# Designing a nanobody against alcohol dehydrogenase 2

The target was alcohol dehydrogenase 2 from Pseudomonadota, possibly a single domain of it.

Target sequence: MGATAFQKGLGGMHALAHPIGALFDSHHGMTNATLMPYVLAFNQSAIEQRIARLAAYMGLPDASFEGFLQFVLRLRALVGVPHTLGELGVDATRSDEIAEMAVQDPSAGGNPIRFDLSAAKQILAKAFAGVIG

Starting nanobody, numbered sequentially along the chain: EVQLVESGGGLVQPGGSLRLSCAASGFTQIIDYMAWFRQAPGKEREFVAESDRRGLPAYGASVVGRFTMSRDDSKNTVYLQMNSLRAEDTAVYYCAALRLLRGGRWEVYWGQGTLVTVSS

Modelled complex:
């Protein structure tokens, strides 16, 4: 799928997925898929034009960042990916622990926008709340 | 309750064509997207096509240029015209309907599927 081809450039997604997998024994691919829309939204300012070009290449009717984001959300729903981290089985009370582990993860440096503790906490808060953007 | 009924599957020779239909029925609801997926034996479900309410489609890379999706909103029915069929197109084809809920959550309904076999 076109959506998965670029995910290696989303270091914050992988950096968060590693501690979540370690703490809650969750499937790595499912964890990444659950996090992806929130990480995309966080990184929007750095990747917007690249994502719009991808959407156009894929032939999406709305060839924009928002169009791609909604496509990812539809695809996730179709294949049964949980909308929130809580639905994935992640304990929200350990959010600060997850964020601290994530910023020390080797993948953290590969995120388009600087992935510091504040970024990790913002992404986690949105992913628990189910608020995209 | 939304029900999705696929039809039009069957046996066809390589290079042939088939047209699949998917009729949505049940309680009146806005259906924001309709989609086609397929699942070959031993493989995961693969995205084939989707269309919004305006009928503007998007396609999976493996079928672009060969398959055409169309939508009849007056009947909540979508079609998949499959041309230049190949052995690798053999699969159960599933229809899906998607509704956008608040908070960016999508609700999904699946049909039961229709078998397409491409074989000499």
């Amino acid at each position: 799928m076109g959506a998965t081809a670029f995910q290696k450039g989303l270091g914050g997604m992988h950096a968060l997925a590693h501690p979540i997998g370690a703490l809650f024994d969750s499937h790595h691919g499912m964890t990444n898929a659950t996090l992806m829309p929130y990480v995309l939204a966080f990184n929007q300012s750095a990747i917007e034009q690249r994502i719009a070009r991808l959407a156009a290449y894929m032939g999406l009717p709305d060839a924009s960042f928002e169009g791609f984001l909604q496509f990812v959300l539809r695809l996730r729903a179709l294949v049964g990916v949980p909308h929130t981290l809580g639905e994935l089985g992640v304990d929200a009370t350990r959010s600060d622990e997850i964020a601290e582990m994530a910023v020390q993860d080797p993948s953290a440096g590969g995120n388009p926008i600087r992935f510091d503790l504040s970024a990790a906490k913002q992404i986690l808060a949105k992913a628990f709340a189910g608020v995209i953007g | 309750e939304v029900q999705l009924v696929e039809s039009g599957g069957g046996l066809v020779q390589p290079g042939g064509s088939l047209r699949l239909s998917c009729a949505a029925s049940g309680f009146t609801q806005i259906i924001d997207y309709m989609a086609w997926f397929r699942q070959a034996p031993g493989k995961e479900r693969e995205f084939v096509a989707e269309s919004d309410r305006r009928g503007l489609p998007a396609y999976g890379a493996s079928v672009v240029g060969r398959f055409t999706m169309s939508r009849d909103d007056s009947k909540n029915t979508v079609y998949l015209q499959m041309n230049s069929l190949r052995a690798e197109d053999t699969a159960v084809y599933y229809c899906a309907a998607l509704r956008l809920l608040r908070g960016g959550r999508w609700e999904v309904y699946w049909g039961q599927g229709t078998l397409v076999t491409v074989s000499s």

Every structure and binding outcome described here was predicted by computation, not measured.

## 1. R105→S

With R105→S in CDR3, the design scored far below the starting nanobody, which remained the current lead. Arginine had packed against target H83 and formed a salt bridge with target E87. Serine kept the packing, but it is short and uncharged and could not replace the bridge. Nearby, binder G103 lost its backbone hydrogen bond to H83, suggesting that the arginine also steadied the loop.

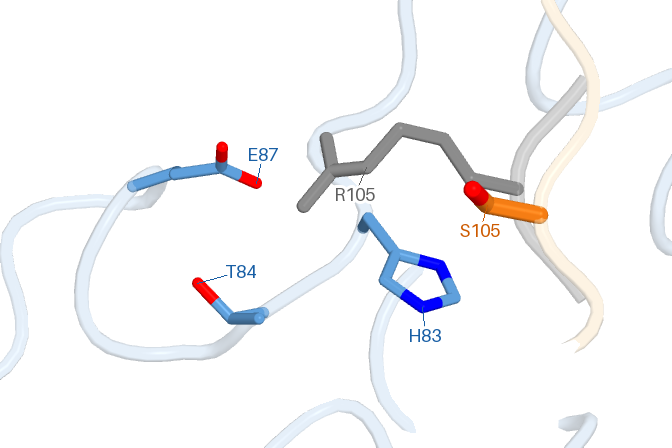
R105→S beside target H83, T84 and E87, with the old side chain in gray, the new one in orange and target residues in blue. Dashes in these pictures mark polar contacts in a single prediction; the text follows the consensus of the predictions, so the two can differ.

## 2. L98→I

Predicted affinity was far lower with the CDR3 mutation L98→I. Leucine had rested against R74 and L78 on a target helix, whereas the mutant could not be placed reliably on the target. Isoleucine is the same size but branches closer to the backbone, so shape probably mattered here as well as hydrophobicity.

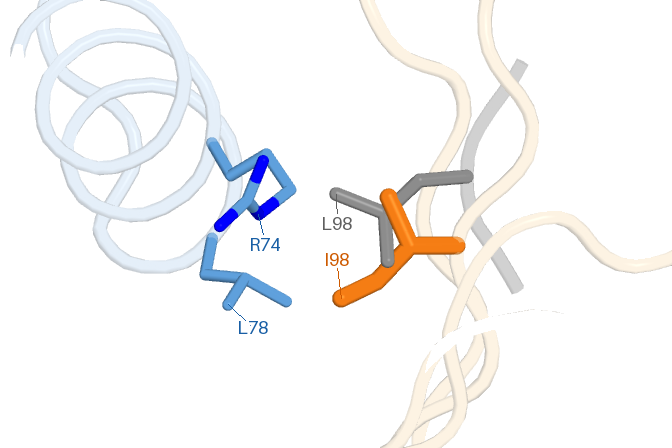
L98→I with target R74 and L78.

## 3. L98→G/R105→S

The CDR3 pair L98→G/R105→S scored far below the current lead, and no dependable binding arrangement emerged. Glycine removed the side chain that had packed on target R74 and L78, while serine removed the charge that had paired with target E87. Since R105→S was already costly alone, the glycine's share could not be judged.

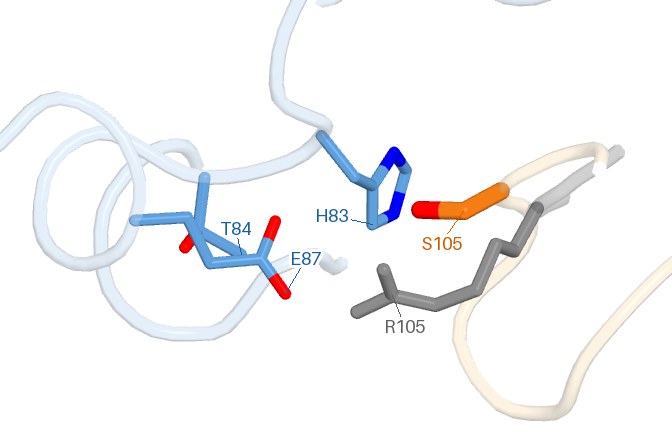
The R105→S mutation of this pair, with target H83, T84 and E87.

## 4. Y59→M/A96→I

Combining Y59→M in CDR2 with A96→I in CDR3 gave a design expected to be a weaker binder. Tyrosine had only grazed target M58, and methionine made no lasting contact. Isoleucine turned alanine's marginal touch on target L78 into real packing. However, binder F37 lost target L75, and binder F47 and E50 both stopped packing on target F71. One gained contact apparently did not offset these losses, though neither mutation could be blamed individually.

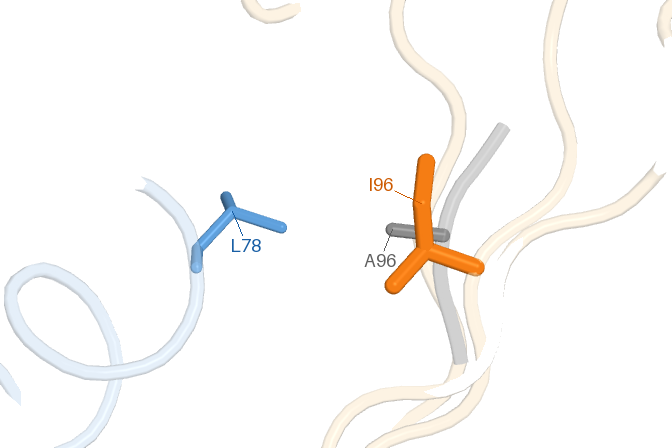
A96→I beside target L78.

## 5. Y33→F/L98→R

For Y33→F/L98→R, in CDR1 and CDR3, predicted affinity was far lower, and the model found no convincing complex. Tyrosine had packed on target R74 and hydrogen-bonded to it, a bond that phenylalanine's side chain cannot make. Arginine replaced the leucine that had lain against target R74 and L78, potentially setting one positive charge beside another. Either change could have contributed.

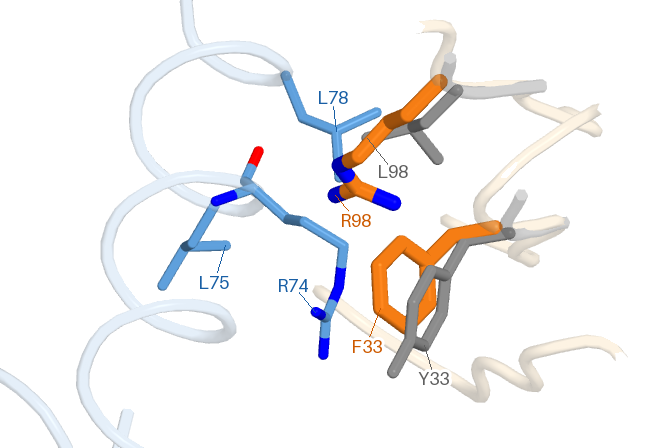
Y33→F/L98→R laid onto the earlier design's pose, with target R74, L75 and L78.

## 6. V108→F

The design carrying V108→F in CDR3 was expected to be a much weaker binder. Valine had fitted against target A77 and L78, but with phenylalanine the nanobody's placement became uncertain. Both side chains are hydrophobic, so the ring was probably too bulky for this spot on the helix.

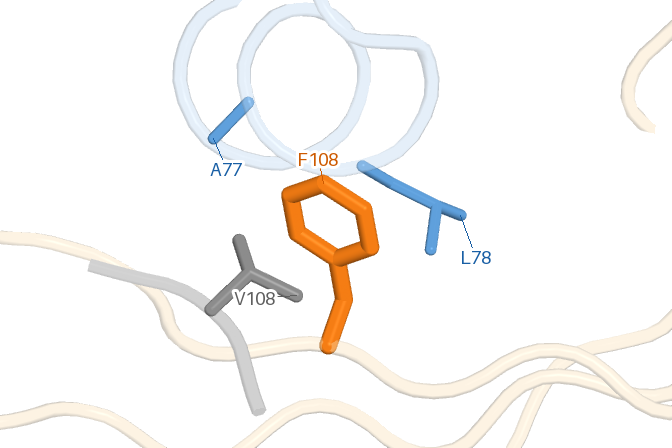
V108→F with target A77 and L78.

## 7. R105→A

R105→A scored below the current lead. Like serine, alanine still packed on target H83, but the salt bridge to target E87 disappeared, as did the backbone hydrogen bond from binder G103 to H83. The repeated pattern pointed to a need for arginine's reach and charge. The contacts did not explain why alanine cost less than serine.

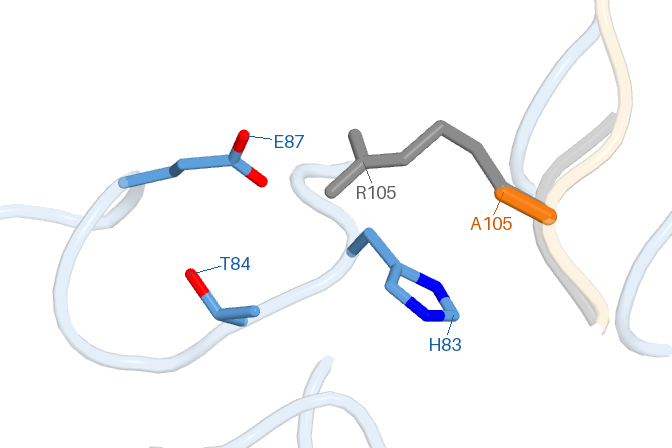
R105→A with target H83, T84 and E87.

## 8. L98→F

Introducing L98→F made predicted affinity far lower. Leucine's packing against target R74 and L78 gave way to a complex that could not be modelled with confidence. A large, flat ring evidently suited this space no better than isoleucine's branching had.

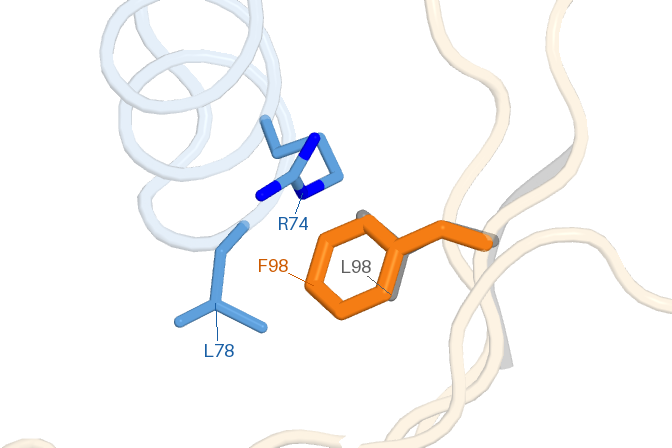
L98→F with target R74 and L78.

## 9. L98→M

L98→M was expected to give a weaker binder, although the penalty was smaller than with isoleucine or phenylalanine. Methionine preserved leucine's contacts with target R74 and L78, perhaps because its flexible chain could adapt. Yet two framework contacts vanished: binder F37 with target L75, and binder F47 with target F71. Leucine's exact shape may have helped seat the surrounding surface.

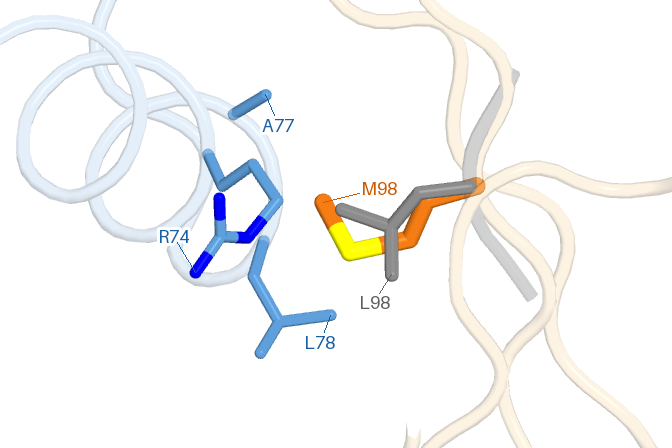
L98→M with target R74, A77 and L78.

## 10. Y33→K/D52→I

The design with Y33→K in CDR1 and D52→I in CDR2 scored far below the current lead and had no trustworthy docked structure. Lysine replaced the ring that had packed and hydrogen-bonded against target R74 with a charge likely to repel it. Isoleucine replaced an aspartate that had just brushed target P61. The lysine was a plausible cause, but the two effects were not separated.

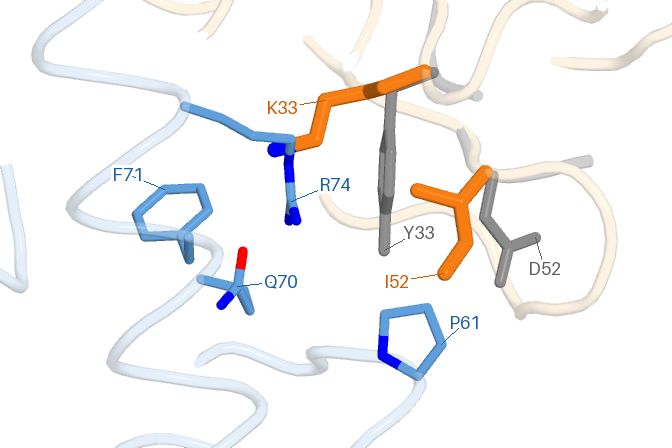
Y33→K/D52→I laid onto the earlier design's pose, with target P61, Q70, F71 and R74.

## 11. R105→G

Predicted affinity was far lower with R105→G, and the binding geometry was left unresolved. Glycine has no side chain to pack on target H83 or pair with target E87, and it may also have loosened CDR3. Like the other small replacements, it left the starting nanobody as the current lead.

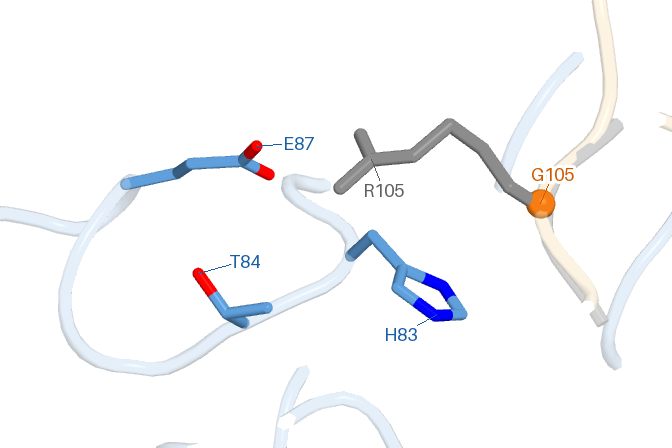
R105→G laid onto the earlier design's pose, with target H83, T84 and E87.

## 12. P57→A

With P57→A in CDR2, the design scored above the starting nanobody and became the current lead. Proline had lightly touched G59 and P61 in a target loop, and alanine retained only the faint G59 contact. Binder Y33 also lost its hydrogen bond to target R74. These contacts did not explain the gain, although removing proline's backbone constraint may have let CDR2 settle differently.

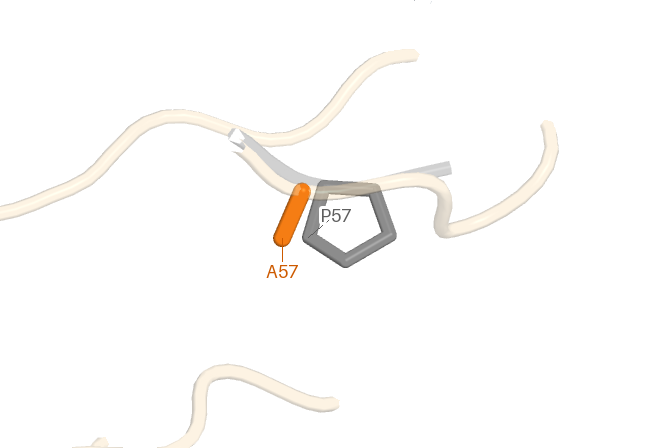
P57→A, with no target residue close enough to be drawn.

## 13. G104→S

Adding G104→S in CDR3 made predicted affinity higher, and the mutation joined P57→A in the current lead. Glycine had made only glancing contact with target L73 and H83. Serine packed against I132, near the end of the target chain. A small side chain thus reached additional surface, and it may also have made the loop less flexible.

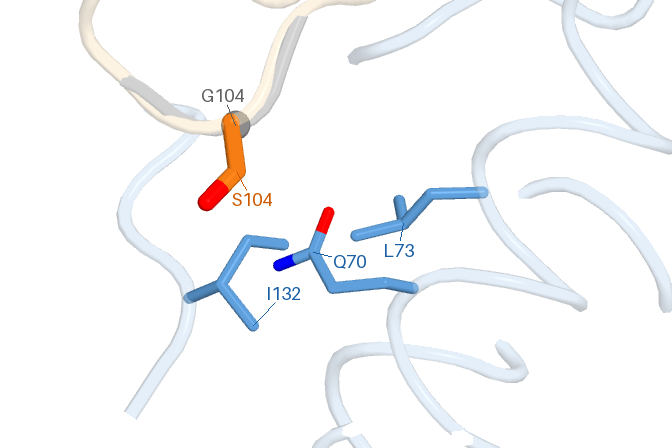
G104→S with target Q70, L73 and I132.

## 14. A58→F/G103→R

The design adding A58→F in CDR2 and G103→R in CDR3 was expected to be a stronger binder, so both mutations were carried forward. Alanine had packed only on target L60, while phenylalanine spread across target M58, G59, L60 and F71, a largely nonpolar patch well suited to a ring.

Arginine kept glycine's backbone hydrogen bond to target H83. It also hydrogen-bonded to the backbone of target A129 and packed along target G130 and V131, using both its polar tip and its long chain. Binder F37 lost its packing on target L75, and binder D52 its packing on target P61. The new contacts presumably outweighed these losses, but neither mutation was tested alone.

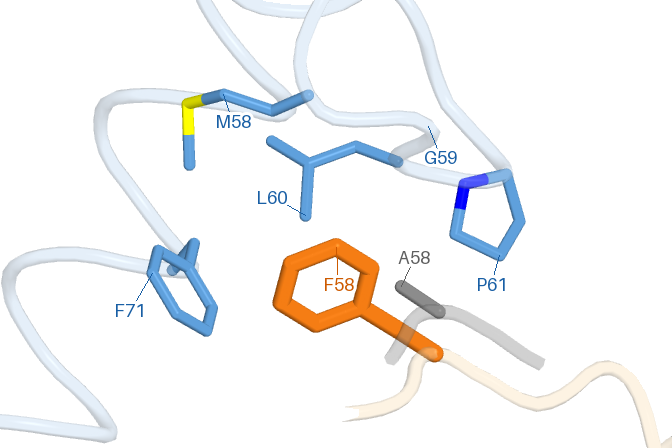
A58→F with target M58, G59, L60, P61 and F71.

## 15. L56→N

L56→N in CDR2 scored about level with the current lead and was not kept. Asparagine packed on target P61 just as leucine had. This contact apparently accepted a polar side chain of similar size.

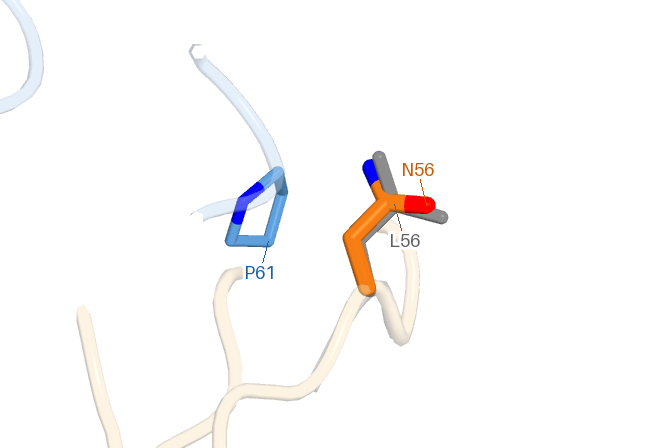
L56→N beside target P61.

## 16. R54→S

Predicted affinity was essentially unchanged by R54→S in CDR2, and the current lead stood. Neither residue made sustained contact with the target. The same substitution had been very costly at binder position 105, where the arginine had an acidic partner.

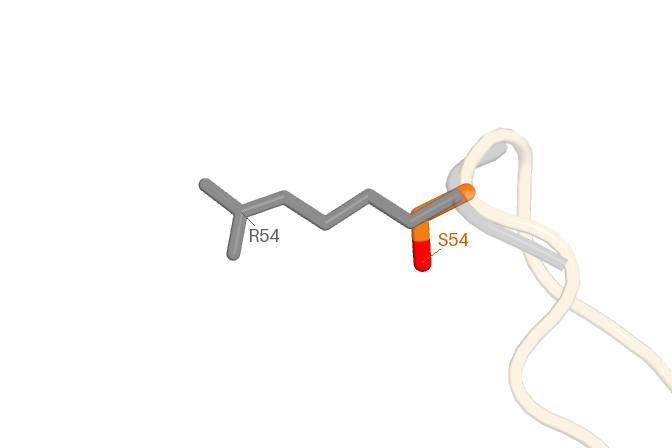
R54→S, with no target residue near enough to be drawn.

## 17. L56→N/L101→G

The pair L56→N/L101→G was expected to bind about as well as the current lead and was not adopted. Asparagine again maintained the packing on target P61. At position 101 in CDR3, neither leucine nor glycine engaged the target consistently, so there was little contact to lose.

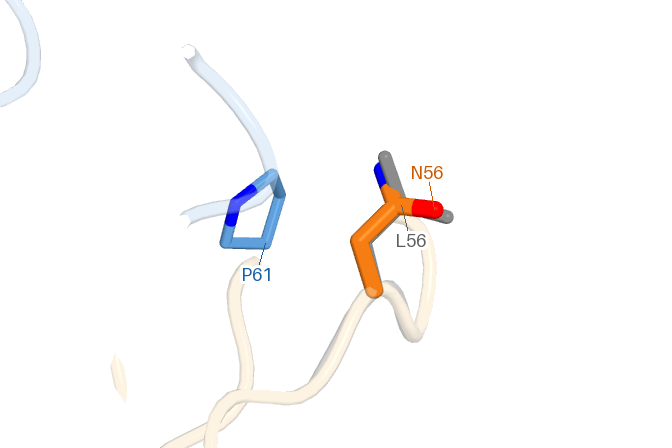
The L56→N mutation of this pair, beside target P61.

## 18. L101→G

Alone, L101→G scored about the same as the current lead, which stayed in place. Position 101 lacked stable target contact before and after the change. Together with the neutral result for L56→N, this argued against opposing effects having cancelled in the double mutant.

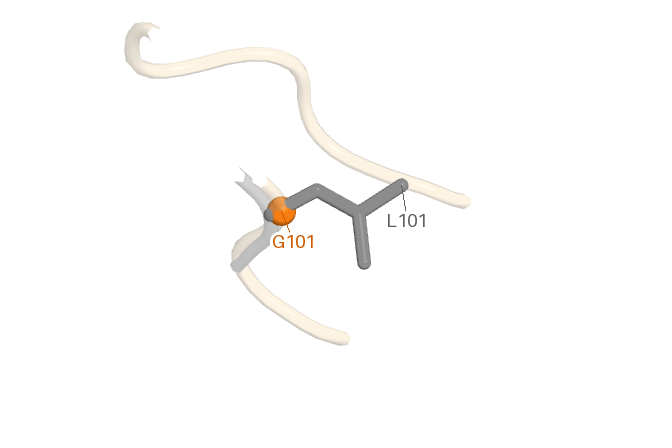
L101→G, with no target residue close enough to be shown.

## The final design and what the target wants

The best design was design 14, carrying P57→A/A58→F/G103→R/G104→S. It scored far above the starting nanobody, and its interface was predicted with confidence.

Final sequence: EVQLVESGGGLVQPGGSLRLSCAASGFTQIIDYMAWFRQAPGKEREFVAESDRRGLAFYGASVVGRFTMSRDDSKNTVYLQMNSLRAEDTAVYYCAALRLLRRSRWEVYWGQGTLVTVSS

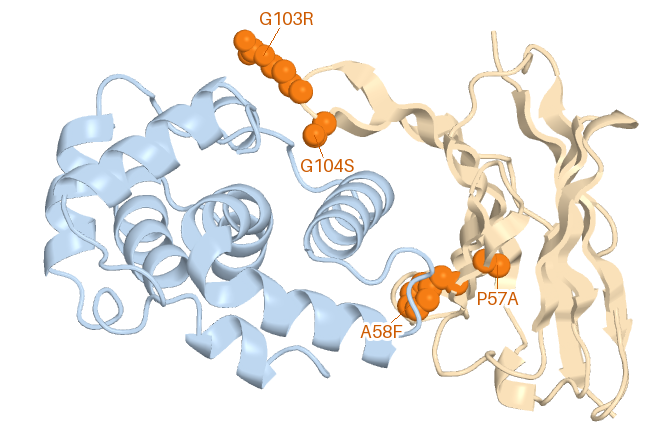
The whole final complex, with the target in pale blue, the binder in pale orange and the side chains that differ from the start as orange spheres.

The predictions favored a close-fitting, largely hydrophobic surface against the target helix bearing R74 and L78. Binder L98 was preferred to every replacement tried, and the compact V108 to phenylalanine. Binder A35, F37 and W110 also packed on target L78. Around target R74, binder E50 supplied a salt bridge while Y33 and W106 packed against it, and W106 also hydrogen-bonded to target Q70. Of these supporting residues, only Y33 was mutated, and never alone.

Beyond the helix, the predictions favored arginine at binder position 105, long and positive enough to pair with target E87. Gains came with alanine at 57, serine at 104 against target I132, and the combination of an aromatic ring at 58 with arginine at 103, which reached target loops on either side of the core. Binder positions 54, 56 and 101 tolerated the changes tried.

The changes to avoid, on these predictions, were shortening binder R105, reshaping L98 and putting a bulky ring at 108. Placing positive charge beside target R74 also looked risky, though it was tested only in double mutants.